An aspartate lying on a strand, with histidines close by, is the most distinctive residue of this site on the target, an SCP2 domain-containing protein from Pseudomonadota.

Target sequence: MSLHPELAEHIEQAFPGRLAAPPQVAQDALTLILDNGVMLTVHYAAEDAYSLRWRTGLGPDAAEMGIDTAPTHPELATAPNHLHLDDGRVVPDPVTRVGANAAANLAALVEALLHDPLMKDKTA

Starting 64-residue minibinder: SPEKRRELRELAKRYPFEYDRFEFYRHVIENAKSPERRERAERSFEEVKEENREIYEVYERLLS

This is the structural model for those sequences.
Amino acid sequence: MSLHPELAEHIEQAFPGRLAAPPQVAQDALTLILDNGVMLTVHYAAEDAYSLRWRTGLGPDAAEMGIDTAPTHPELATAPNHLHLDDGRVVPDPVTRVGANAAANLAALVEALLHDPLMKDKTA
Amino acid sequence: SPEKRRELRELAKRYPFEYDRFEFYRHVIENAKSPERRERAERSFEEVKEENREIYEVYERLLS
């Protein structure tokens, strides 16, 4: 059973007035457009397996970043989950915790993106 | 092969989100704790492959 419909409902309830459009659940993904122009694409396969990607806007110069649980960076303190920065560096994930409730992880990410889509405060 | 690894790195630079999504699903499928979880991930991966067919075909060739 896909987690995405429940996540969509949770985010709508948790962030009233902060979404530019209703959440879109298509195939096995969730797309959120925040009122600051961020487009977040959610692939939540299990509580311990997720891939979260966002763009800071719609133009060709928008930054692209993401958090995912692929085990490609075992050296990081938060492995397996890690954050891909807009400059190509990969750093410890300052937002999500593997094993935490999926709705809580996603809500934490949405809140961080509404504050600062580039996460400069969290990755300095 | 060294050539395929180099080409794979270039693919990852050009299509970072597609590449990462392919790697993500391969890992989920390889480490699935149950047949049910594996089958669900395989269905999801097929959808991602269809959405990105041309990129996926290059990716798959470079893994062989």

All structures and outcomes here are computed, and experiments might show something different. Each trial mutates the parent, meaning the best binder so far, and is compared with it.

## Trial 1

Problem: What does F17A, in the binder's second helix, do?

Solution: Predicted binding is weaker. Phe17 rests against the target's Arg53, Glu64 and Met65, and alanine is probably too small to replace it. The mutant cannot be placed reliably.

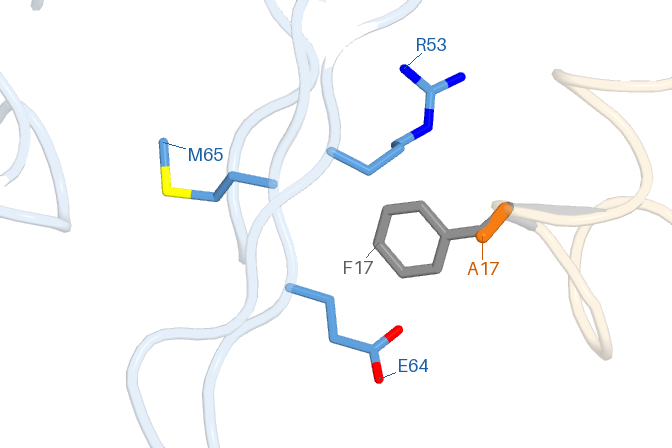
F17A overlaid on the parent's pose, with the old side chain gray, the new one orange, and target Arg53, Glu64 and Met65 blue. In every panel, a dashed line is a polar contact in that particular model; only those that persist from model to model count as bonds in the text.

## Trial 2

Problem: How does D20R, a charge reversal in the same helix, fare?

Solution: It is predicted to be harmful. Asp20 lies against the target's like-charged Asp68, so arginine looks attractive, yet it yields no dependable pose. Charge alone seems a poor guide here.

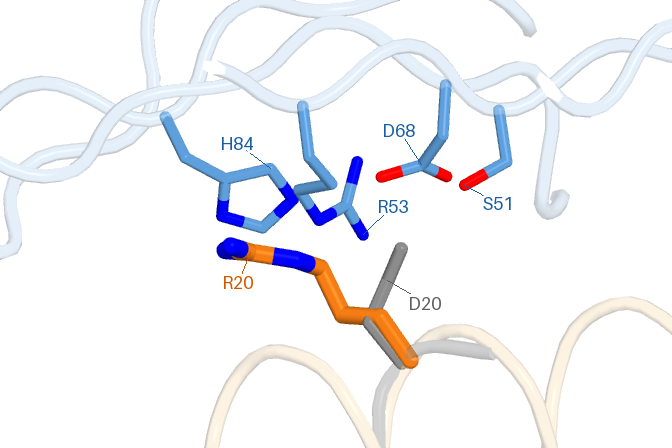
D20R overlaid on the parent's pose, near target Arg53, Asp68 and His84.

## Trial 3

Problem: What follows from pairing D20K with F24T, one turn along?

Solution: The pair is predicted to diminish binding. Threonine removes the ring that covers target Ala49, Tyr50 and Ser51, while lysine reverses the charge beside Asp68. Placement is uncertain, and either mutation could be responsible.

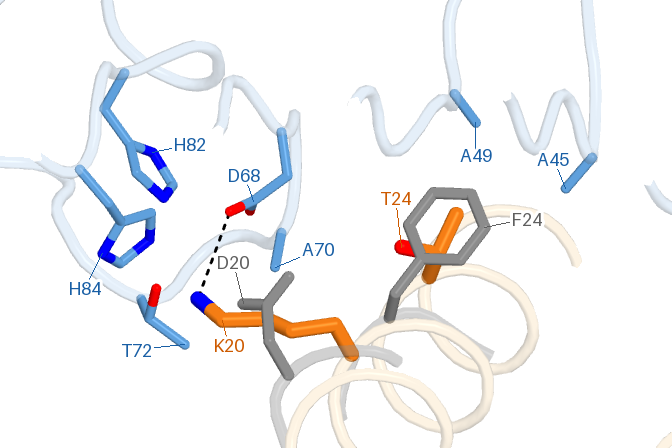
D20K and F24T with target Ala49, Asp68 and His84.

## Trial 4

Problem: What about D20K alone?

Solution: This is a poorer predicted binder, without a settled pose. Even with Phe24 intact, a long, positive side chain apparently does not suit the space beside target Asp68.

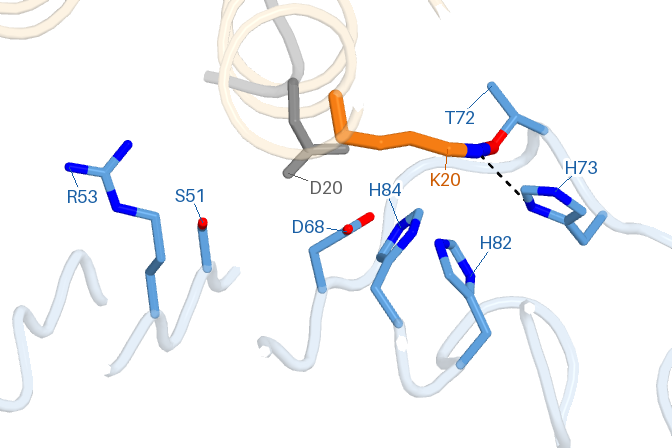
D20K with target Asp68, Thr72, His73, His82 and His84.

## Trial 5

Problem: F17L exchanges a ring for a branched side chain. What results?

Solution: Predicted binding is much stronger, and this becomes the parent. Leu17 keeps the packing against target Arg53 and Glu64, trades Met65 for His84, and adds a backbone hydrogen bond with Arg53. Leucine may let the helix sit more snugly. Elsewhere, binder Ser44 gains a hydrogen bond to target Gln27, while binder Arg21 loses one to His43.

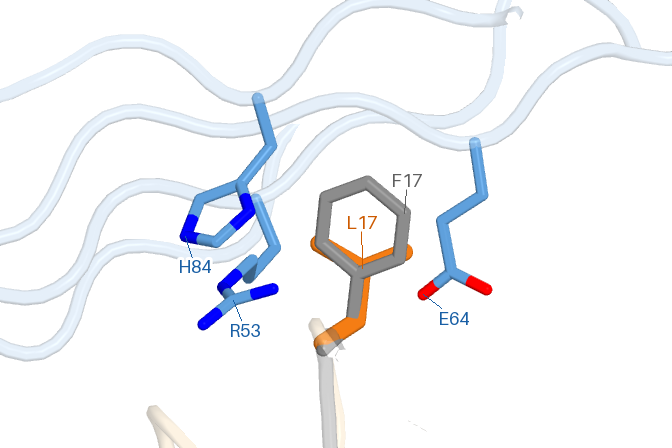
F17L, with the old binder overlaid on the new pose, beside target Arg53, Glu64 and His84.

## Trial 6

Problem: What do Y25W in the second helix and R37Q in the third do together?

Solution: The modelled interface improves, and both are carried forward. Tyr25's hydrogen bond to target His43 gives way to a broader tryptophan ring lying against His43 and Ala45. Position 37 only grazes target Ala45 and Ala46 either way. Binder Arg43 takes over the salt bridge to target Asp28 from Arg40, which also leaves the target's Met1 and Ser2. Neither mutation can be credited alone.

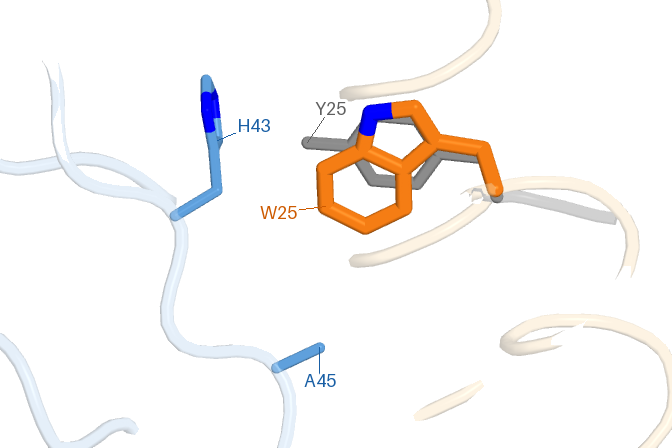
Y25W with target His43 and Ala45.

## Trial 7

Problem: Does E7Q, in the first helix, matter?

Solution: It is predicted to be harmless but brings no gain, so the parent stays. Neither side chain makes lasting contact with the target.

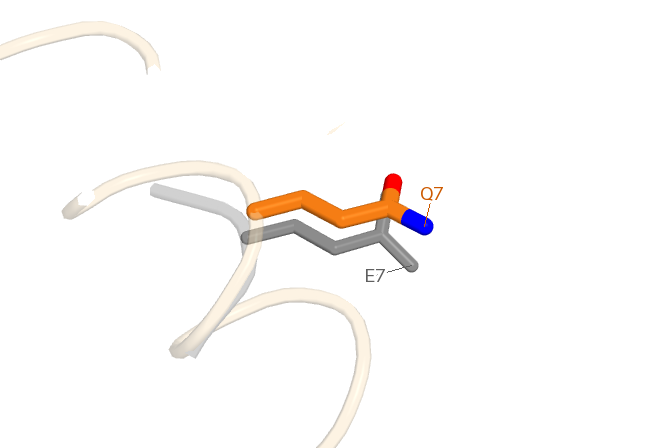
E7Q, with no target residue near enough to draw.

## Trial 8

Problem: How does this parent respond to D20R with R43K?

Solution: Predicted binding is much weaker, with no trustworthy pose. In this parent, Asp20 hydrogen-bonds to target Thr72, His73, His82 and His84, a network that bulky arginine is unlikely to fit. R43K also alters the salt-bridge partner of target Asp28, so the effects cannot be separated.

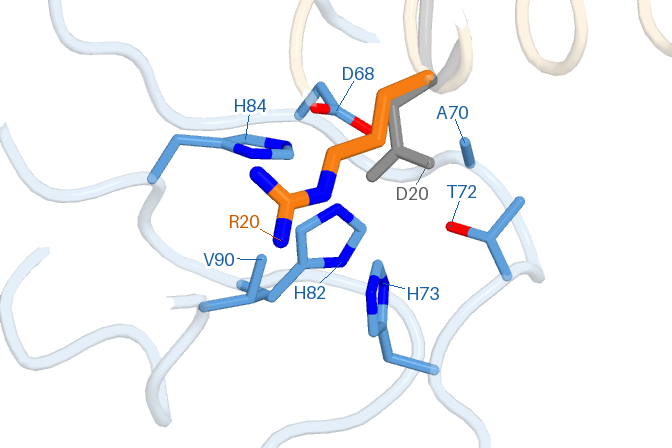
D20R overlaid on the parent's pose, among target Asp68, Thr72, His73, His82 and His84.

## Trial 9

Problem: What comes of F24M with V28W, both in the second helix?

Solution: They are predicted to be very harmful. Phe24 covers target Ala49, Tyr50 and Ser51, and Val28 touches Ala45. The mutant has no reliable placement, perhaps because methionine lacks a flat face or tryptophan crowds the surface.

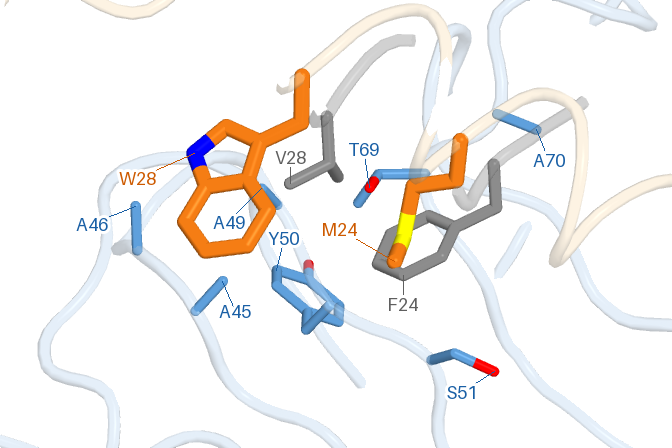
F24M and V28W with target Ala45, Ala49, Tyr50 and Ser51.

## Trial 10

Problem: How do P16S and D20H, in the second helix, perform?

Solution: The modelled interface deteriorates sharply. His20 keeps hydrogen bonds to target Thr72 and His73 but lacks those to His82 and His84, suggesting that a partial network is insufficient. Ser16 may contribute, although like proline it only brushes target His84. Binder Tyr19 also loses its contact with Thr72.

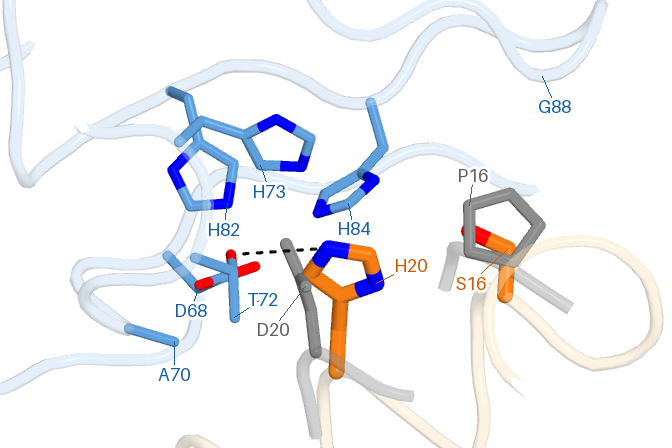
P16S and D20H with target Thr72, His73, His82, His84 and Gly88.

## Trial 11

Problem: R9A and E23V each remove a charge. What is the effect?

Solution: Predicted binding is about the same, and neither is kept. Position 9, in the first helix, has no stable target contact. In the second, Val23 extends glutamate's packing on target Thr72 to Ala70 and Pro71, without evident benefit.

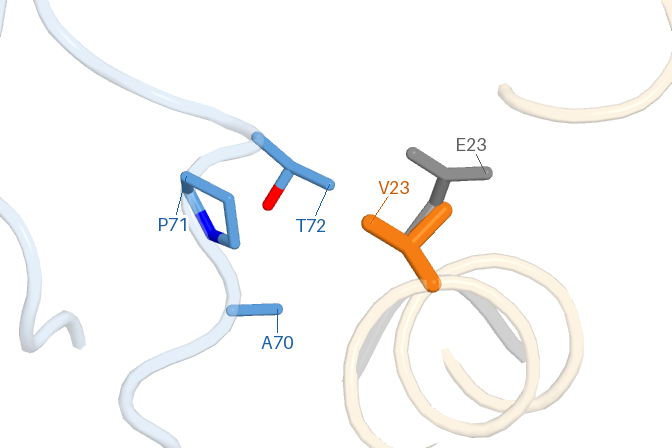
E23V with target Ala70, Pro71 and Thr72.

## Trial 12

Problem: What happens when L17F restores the original residue?

Solution: It is predicted to diminish binding. Phe17 touches target Met65 as well as leucine's partners Arg53, Glu64 and His84, so shape seems to matter more than added contact.

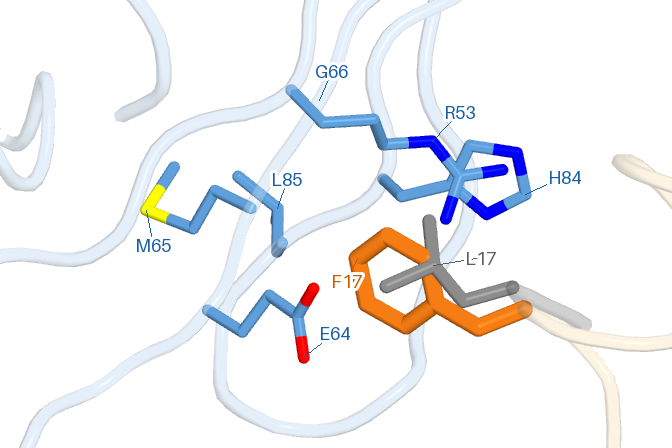
L17F with target Arg53, Glu64, Met65 and His84.

## Trial 13

Problem: E23D shortens an acidic side chain. How does it fare?

Solution: The mutant is a poorer predicted binder. Glu23 leans on target Thr72, whereas Asp23 hydrogen-bonds to it. Since valine is tolerated, nonpolar packing may be worth more here than that bond.

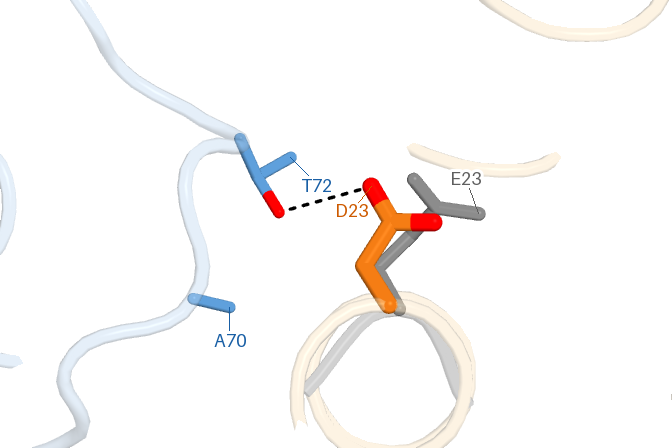
E23D with target Ala70 and Thr72.

## Trial 14

Problem: What does H27F, in the second helix, change?

Solution: Predicted binding holds steady, and the parent stays. Both rings lie against target Pro71, which appears to accept either.

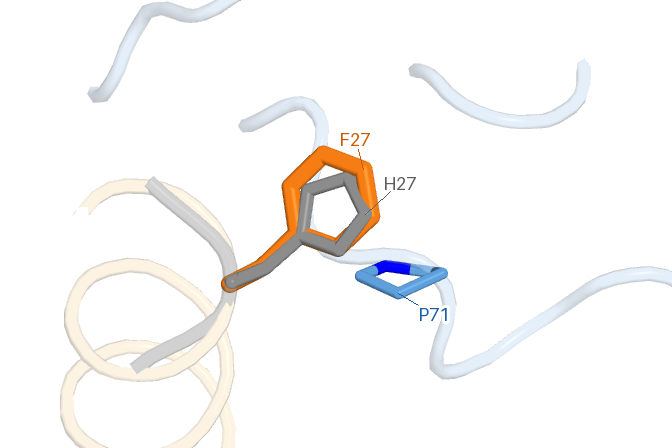
H27F with target Pro71.

## Trial 15

Problem: Does V48A, in the third helix, matter?

Solution: It is predicted to boost binding and joins the parent. Neither residue steadily touches the target, and binder Arg21 loses its packing on target Arg53, so the contacts do not explain the gain.

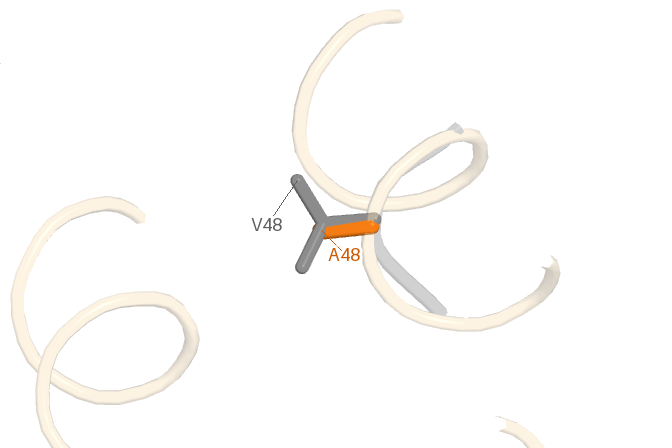
V48A, with no target residue near enough to draw.

## Trial 16

Problem: What results from D20Q with R43K?

Solution: This is a far poorer predicted binder, and its position is uncertain. Glutamine, longer and neutral, probably cannot reproduce Asp20's bonds to target Thr72 and the histidines. Replacing Arg43, which meets target Gln27 and Asp28, may add to the loss.

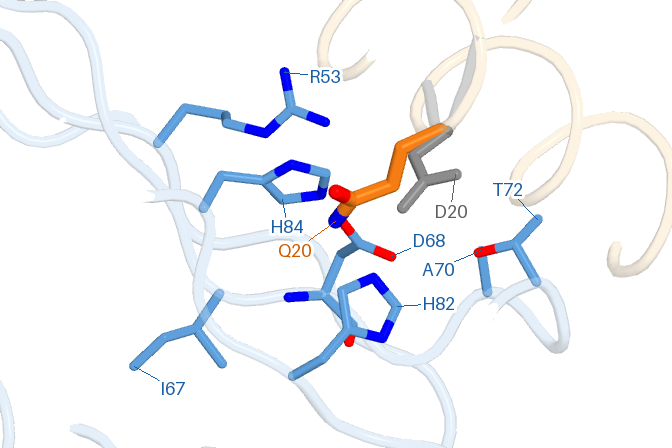
D20Q overlaid on the parent's pose, near target Asp68, Thr72, His82 and His84.

## Trial 17

Problem: How do the reversions L17F and W25Y fare together?

Solution: The modelled interface deteriorates greatly. Phe17 lacks leucine's backbone hydrogen bond with target Arg53, and Tyr25 scarcely reaches target His43, where tryptophan rests. Binder Asp20 also loses its bond to His73 and its packing on His84. The drop exceeds that for L17F alone, hinting that Trp25 helps, though the parents differ.

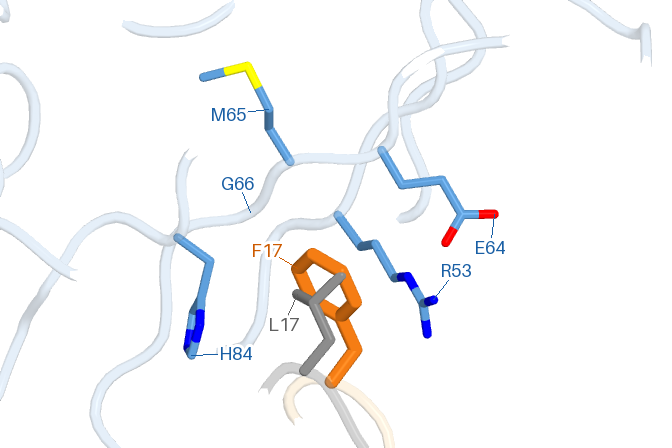
L17F with target Arg53, Glu64, Met65 and His84.

## Trial 18

Problem: What does Q37H, in the third helix, do?

Solution: It is predicted to be neutral and is not kept. Gln37 skims target Ala45 and Ala46, while His37 hydrogen-bonds to the Ala45 backbone, perhaps merely replacing a bond to water.

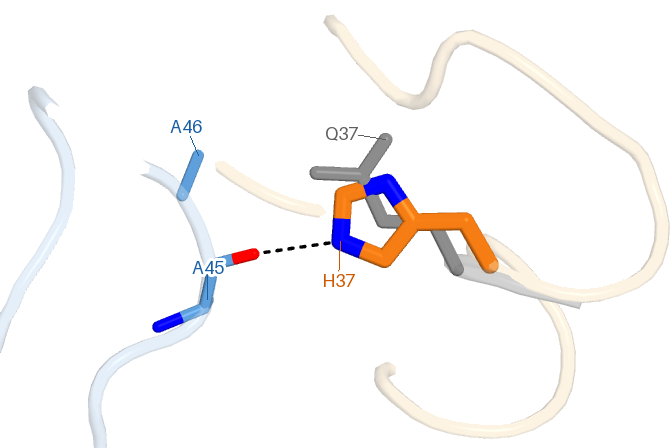
Q37H with target Ala45 and Ala46.

## What the target wants

The best design comes from trial 15 and carries F17L, Y25W, R37Q and V48A. It is a far better predicted binder than the start, with a confidently modelled interface.

Final sequence: SPEKRRELRELAKRYPLEYDRFEFWRHVIENAKSPEQRERAERSFEEAKEENREIYEVYERLLS

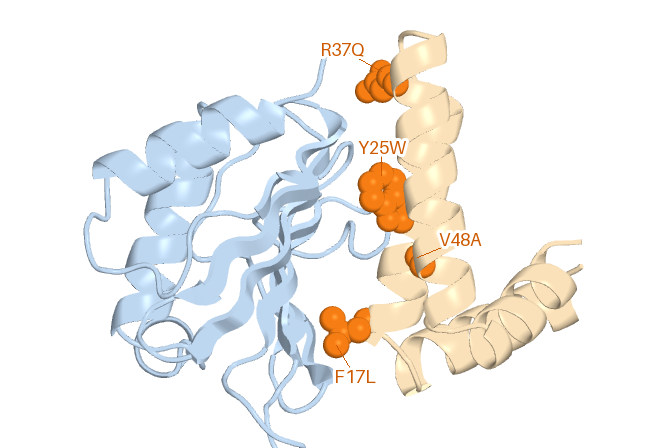
The final complex, with the target pale blue, the binder pale orange and side chains that differ from the start as orange spheres.

The predictions favor an interface carried by the binder's second helix. Position 17 prefers leucine to alanine or phenylalanine against target Arg53, Glu64 and His84. Position 20 prefers a short carboxylate bonded to target Thr72, His73, His82 and His84, despite nearby Asp68. Paired mutations suggest, less firmly, keeping aromatic Phe24 over target Ala49 to Ser51, broad Trp25 on His43, compact Val28 on Ala45, and the third helix's Arg43 paired with Asp28.

Either ring tried at position 27 suits target Pro71, and alanine is favored at binder position 48 for reasons that remain unclear. The predictions argue against aspartate at position 23 and, most consistently, against replacing Asp20, since every variant that does so is a poorer predicted binder.